# A minibinder against a loop-rich site on a transposase

A glutamate, set in a loop between two cysteines, stands out on an otherwise largely uncharged patch of the target, an IS204/IS1001/IS1096/IS1165 family transposase from Micrococcales. The binder is an 89-residue miniprotein. All structures and binding outcomes described here come from computation, and none has been measured.

Target sequence: MPDATRCAAARPRSAVYCDRCDLLVGLDGLRVAGVERRGDGVLVIDAESPPGPVGCPECGVVAESAGRKVLVLTDAPMGGTPVRVRWRKRRWRCRQDGCGVRSFTEQNPAVAAANKALTARAVAWAVAQMRRETWIVSD

Starting binder sequence: NLEEEIKKHVKEALEKLKKGKSRAAMRIITDKLRVFAYLFKKGDNIQVVLTIKDLKKGTYANASFTISKKGAEPELIKKILKYVKQVLQ

The glutamate is the target's E58. Its loop, from P53 to V62, faces binder strands 2 and 3, while binder strand 4 also reaches a second target segment, from F104 to A110. Each trial modifies the current lead, meaning the best design so far, and is judged against it.

## The glutamate and the second segment

Trial 1 combines R34K and Q86L. The binder's R34, on strand 2, forms a salt bridge with target E58 and a hydrogen bond to its backbone; Q86, on helix 2, only grazes target D28, P109 and A110. Predicted binding is improved, and both replacements enter the current lead. Lysine keeps both interactions with E58, while leucine settles against P109 and A110. This added nonpolar contact is a plausible cause, though the replacements are not tested separately.

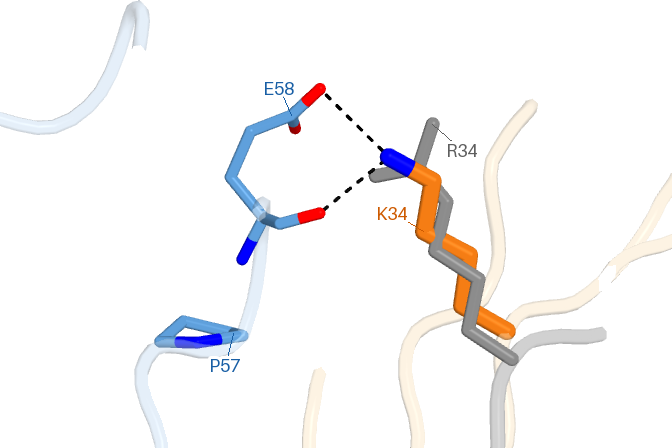
R34K beside target P57 and E58, with the old side chain in gray, the new one in orange and target residues in blue. In every panel, a dashed line is a polar contact in that particular model; the text goes by what most predictions agree on, which may be fewer bonds.

Trial 2 makes A61V on strand 4, where alanine rests on target P109, and L86F, where leucine covers P109 and A110. The variant ranks far lower and is set aside. Valine adds target N108, but phenylalanine retains only A110. Despite some new contacts elsewhere, the binder loses packing on target V54, G55 and E58, which suggests that the new shapes disturb the wider fit.

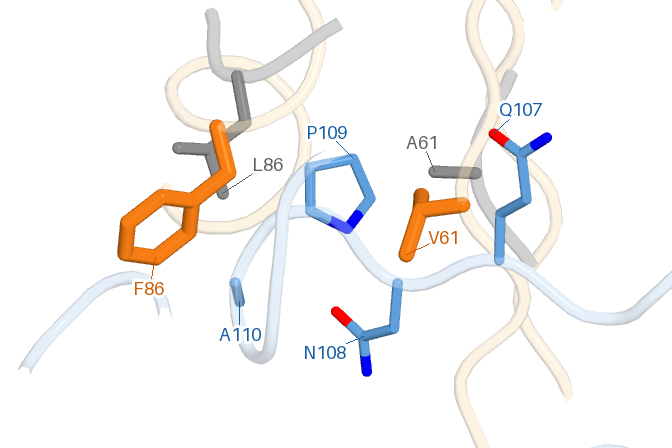
A61V and L86F near target N108, P109 and A110.

## The sheet along the cysteine loop

Trial 3 pairs Y38N with Y83A. The binder's Y38, on strand 2, hydrogen-bonds to the backbone of target G60 and lies against target V62; Y83, on helix 2, has only marginal contacts. Predicted binding is essentially unchanged, so the current lead stays. Asparagine preserves the hydrogen bond without the packing, alanine makes no stable contact, and a salt bridge from binder K82 to target D28 disappears. Neither ring seems essential.

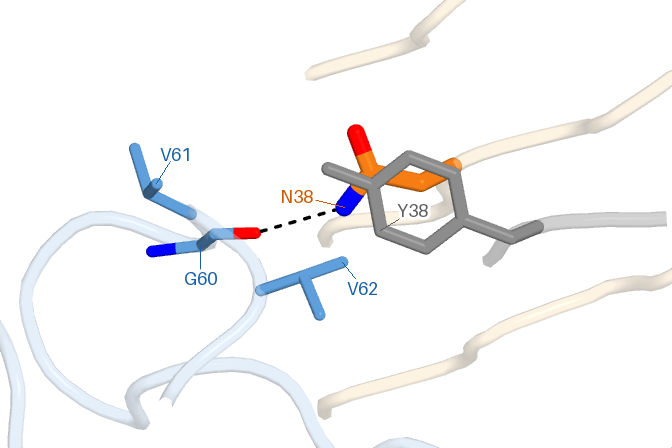
Y38N alongside target G60, V61 and V62.

In trial 4, Y38N is accompanied by S64G, which replaces a strand 4 serine that has no consistent target contact. The pair is expected to help, and both are carried forward. N38 again bonds to target G60, and the new glycine has no regular partner, so the contacts do not explain the gain. The contrast with trial 3 hints at a role for the glycine, but Y83A confounds that comparison.

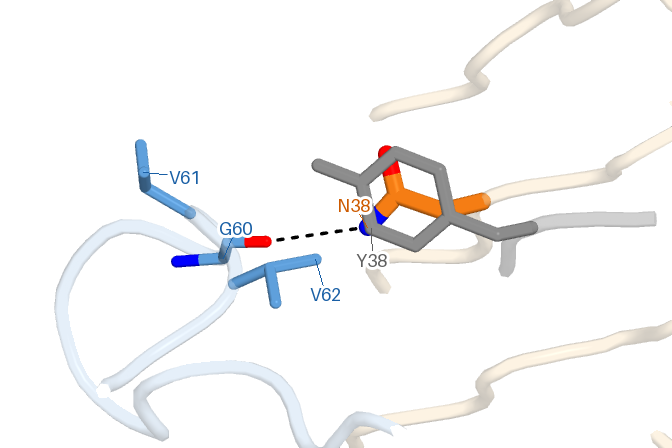
Y38N with target G60 and V62.

Trial 5 introduces A61F and N62S on strand 4. The binder's A61 touches target P109, while N62 packs against target V54 and E106 and hydrogen-bonds to the backbones of G55 and Q107. These replacements are predicted to stabilize the complex, and the variant becomes the current lead. Phenylalanine spans target N108 and P109; serine keeps V54 and G55 but releases E106 and Q107. Binder Y60 now makes a backbone hydrogen bond to Q107, binder T59 reaches P109, and binder V49 reaches target V62. The gain may come from a better-seated sheet as much as from either side chain.

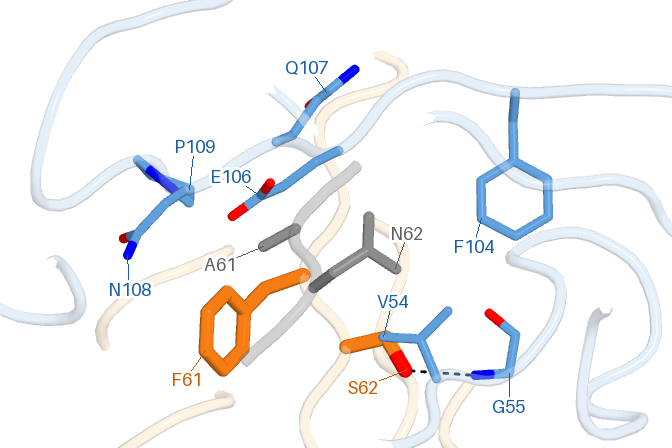
N62S and A61F among target V54, G55, Q107, N108 and P109.

Trial 6 tests N38D and G64A. The binder's N38 bonds to target G60, and in the current lead its G64 shares a backbone hydrogen bond with target P53. Predicted binding is greatly reduced, and neither replacement is kept. Aspartate scarcely reaches the loop, and alanine packs on P53 without the hydrogen bond. Unlike tyrosine and asparagine, aspartate has no side-chain hydrogen to donate to a backbone carbonyl, which may explain part of the loss.

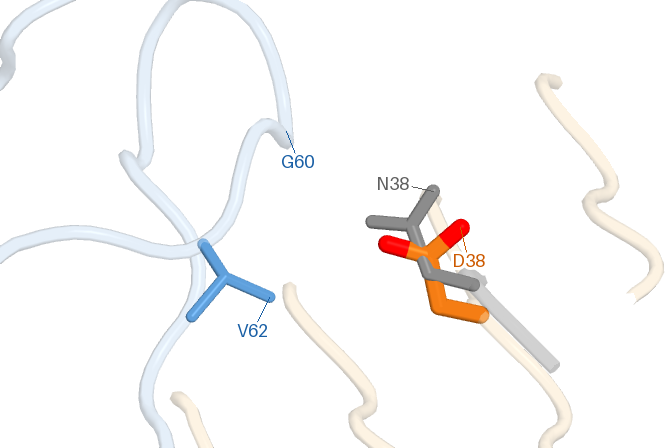
N38D near target G60 and V62.

## Strands 3 and 4 and the target's prolines

Trial 7 combines V49T and F61L. The binder's V49, on strand 3, sits against target P53, V54 and V62, and F61 covers target N108 and P109. The variant is predicted to impair binding severely and is dropped. Threonine gains a hydrogen bond to the P53 backbone but loses V62; leucine loses N108, and binder Y60 gives up its bond to Q107. The new polar contact apparently cannot offset these losses.

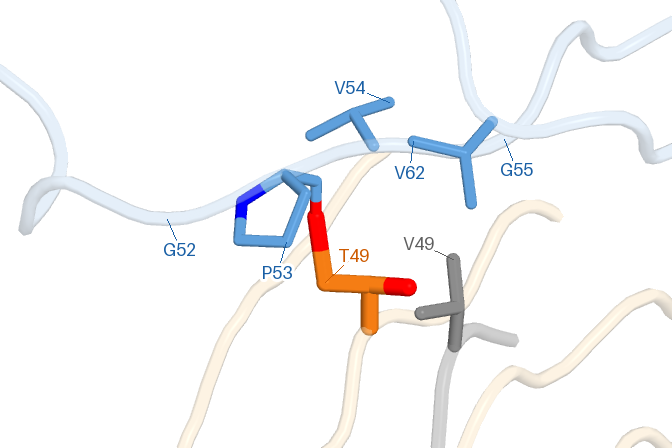
V49T facing target P53, V54 and V62.

In trial 8, F61Y alters the ring on target N108 and P109, and A63Y enlarges a strand 4 residue that just brushes target P53. This design ranks much lower, leaving the current lead in place. Binder Y61 keeps both contacts, Y63 finds no lasting partner, and binder G64 loses its bond to P53. The added bulk may unsettle the strand.

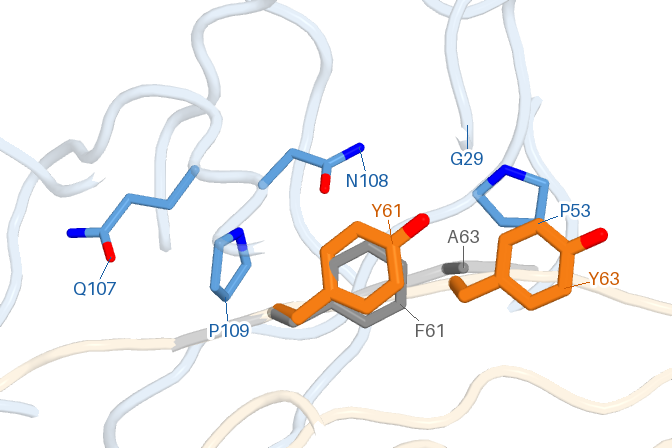
F61Y and A63Y with target P53, N108 and P109.

Trial 9 makes V49P, at the binder's contact with target P53, V54 and V62, and T59N, where a strand 4 threonine touches target P109. The pair is expected to hurt badly and is not retained. No reliable bound arrangement emerges. Proline lacks a backbone amide hydrogen and could disrupt strand 3, although the asparagine may contribute.

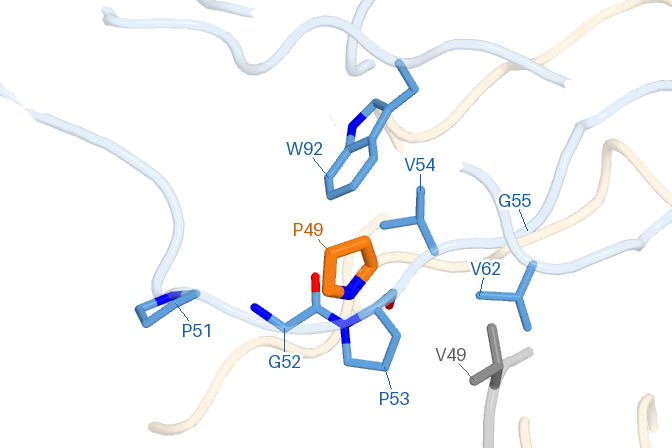
V49P, with the variant laid onto the earlier design's pose, near target P53, V54 and V62.

Trial 10 brings together Y60S and L86W. The binder's Y60 packs against target P57, F104 and Q107 and hydrogen-bonds to T105 and Q107; L86 lies on target P109 and A110. Predicted binding is sharply reduced, and the variant is discarded. Its placement on the target is uncertain. Serine probably cannot bridge the two target segments as tyrosine does, and tryptophan may be too large for the leucine's place.

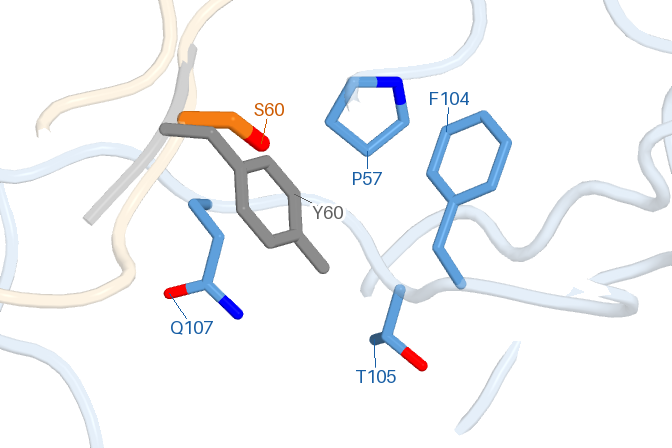
Y60S beside target P57, F104, T105 and Q107.

Trial 11 pairs V49T with F61Q, replacing the valine on target P53, V54 and V62 and the ring on N108 and P109. These replacements are predicted to destabilize the complex substantially and are not adopted. Threonine again loses V62. Glutamine keeps both neighbors, but binder S62 and G64 lose their hydrogen bonds to the cysteine loop. Polar side chains may suit these packing positions less well.

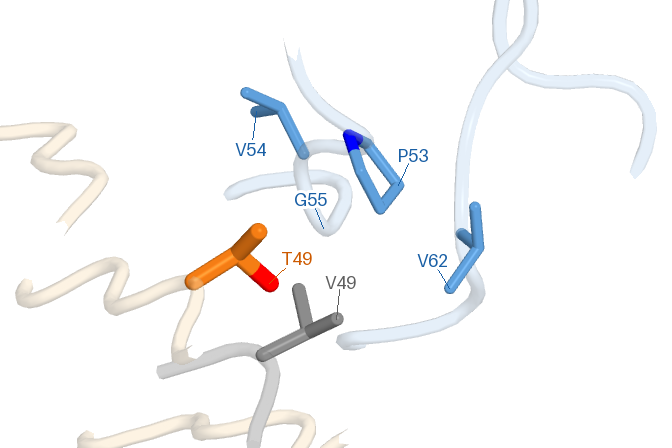
V49T against target P53, V54, G55 and V62.

Trial 12 applies K34A and V49N, removing the lysine paired with target E58 and the valine on target P53, V54 and V62. The result ranks far lower, and the current lead stands. The binder shifts: alanine makes no stable contact, asparagine moves to target G52, and binder N38 loses its bond to target G60. Removing two anchors at once probably lets the loop slip.

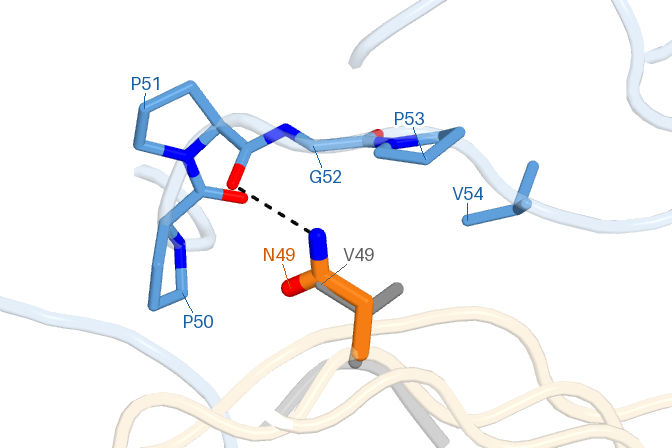
V49N, with the old binder laid onto the new pose, near target G52, P53 and V54.

Trial 13 makes V49I and T51Q on strand 3. The valine contacts target P53, V54 and V62, while T51 rests on target G55 and hydrogen-bonds to its backbone. Predicted binding is reduced, so neither is carried forward. Isoleucine misses V62, and glutamine spreads over target G55, C56 and P57 without the hydrogen bond. Binder N38 also loses target G60, suggesting that the longer side chains fit the loop less closely.

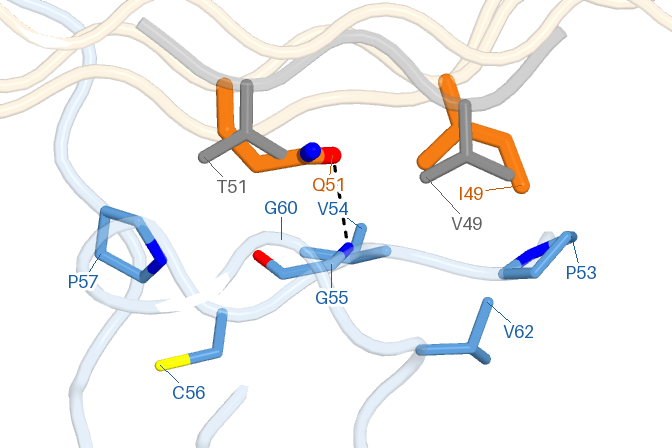
T51Q and V49I along target P53, V54, G55, C56 and P57.

## Around the target's P57 and E58

Trial 14 combines F36K with F61Y. The binder's F36, on strand 2, lies across target E58, C59 and G60, and F61 covers N108 and P109. The pair is predicted to impair binding greatly and is rejected. The binder cannot be placed with confidence. Lysine may lack the flat surface this turn needs, even with a glutamate nearby, but F61Y also features in trial 8 and could share responsibility.

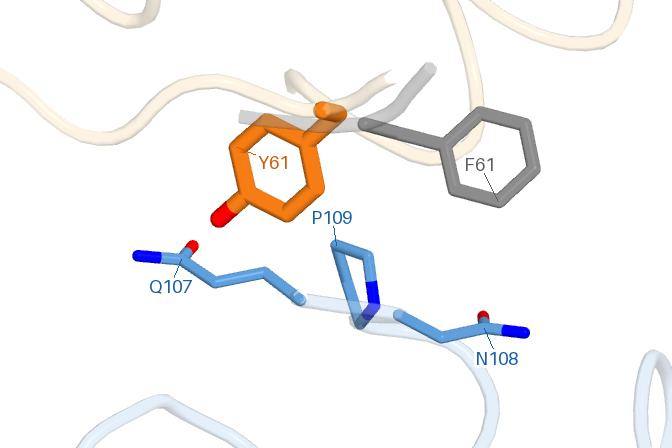
F61Y, with the variant laid onto the earlier design's pose, beside target Q107, N108 and P109.

Trial 15 tests K53V and S62E. The binder's K53, on strand 3, packs on target P57 and forms a salt bridge with E58; S62 touches target V54 and bonds to G55. Predicted binding is much reduced, and the current lead is retained. Valine keeps P57 but cannot form the salt bridge. Glutamate keeps the serine's contacts, while binder V49, G64 and L86 each lose one. Shifting the binder toward negative charge likely suits the E58 loop poorly.

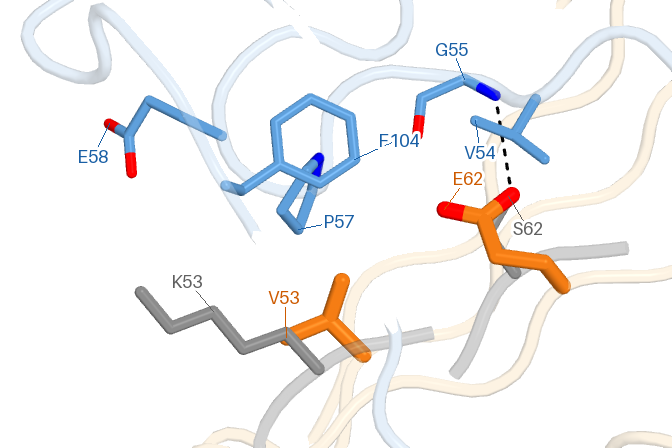
S62E and K53V near target V54, G55, P57 and E58.

Trial 16 introduces V49M, at the contact with target P53, V54 and V62, and Y60W, at the tyrosine linking target P57 with F104, T105 and Q107. The replacements are expected to hurt considerably and are not kept. The binder moves, with methionine now on target G52 and P53. Tryptophan touches more of the second segment, including E106, but lacks the tyrosine's hydrogen bonds, and binder F36, N38 and T51 each lose a loop contact. The extra bulk appears to displace the sheet.

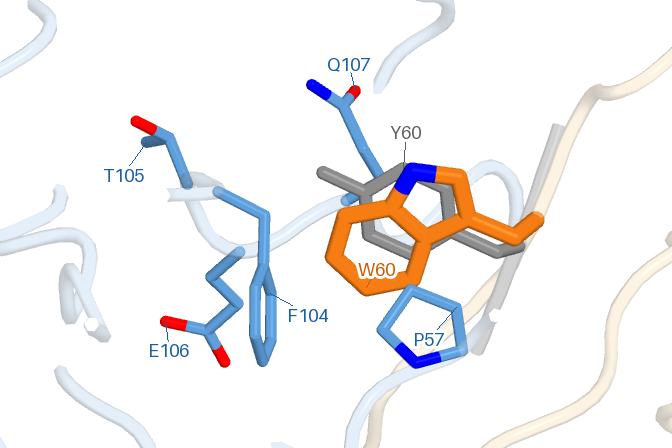
Y60W among target P57, F104, T105, E106 and Q107.

## What the site asks of a binder

The best design comes from trial 5 and carries R34K, Y38N, A61F, N62S, S64G and Q86L. It ranks far higher than the start, and its interface is predicted with confidence.

Final binder sequence: NLEEEIKKHVKEALEKLKKGKSRAAMRIITDKLKVFANLFKKGDNIQVVLTIKDLKKGTYFSAGFTISKKGAEPELIKKILKYVKLVLQ

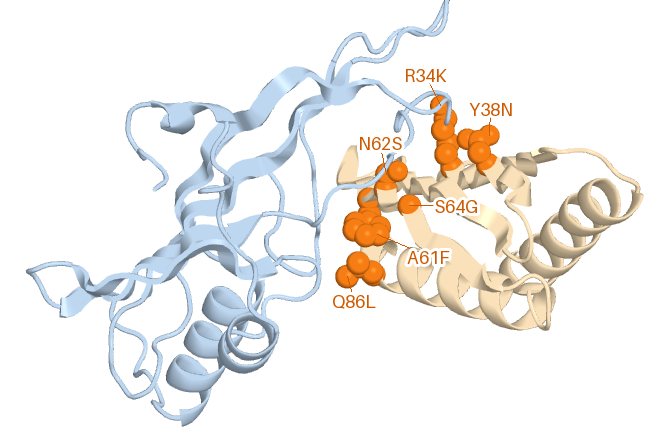
The whole final complex, with the target in pale blue, the binder in pale orange and side chains that differ from the start as orange spheres.

Because the replacements come in pairs, preferences at single positions remain inferences. Along the cysteine loop, the predictions favor positive charges at binder positions 34 and 53 for target E58, a flat aromatic ring at 36, and a neutral hydrogen-bond donor at 38 for the backbone of target G60. They also favor compact residues close to target P53, V54 and G55: valine at binder position 49, threonine at 51, serine at 62 and glycine at 64.

On the second segment, the predictions favor the binder's tyrosine at 60, bridging target P57 and F104, with phenylalanine at 61 and leucine at 86 around target P109. They weigh against proline in strand 3, acidic side chains facing the cysteine loop, polar residues in place of binder V49 or F61, and extra bulk at binder positions 49, 60, 63 and 86 that could disturb the sheet's hydrogen bonds to the target backbone.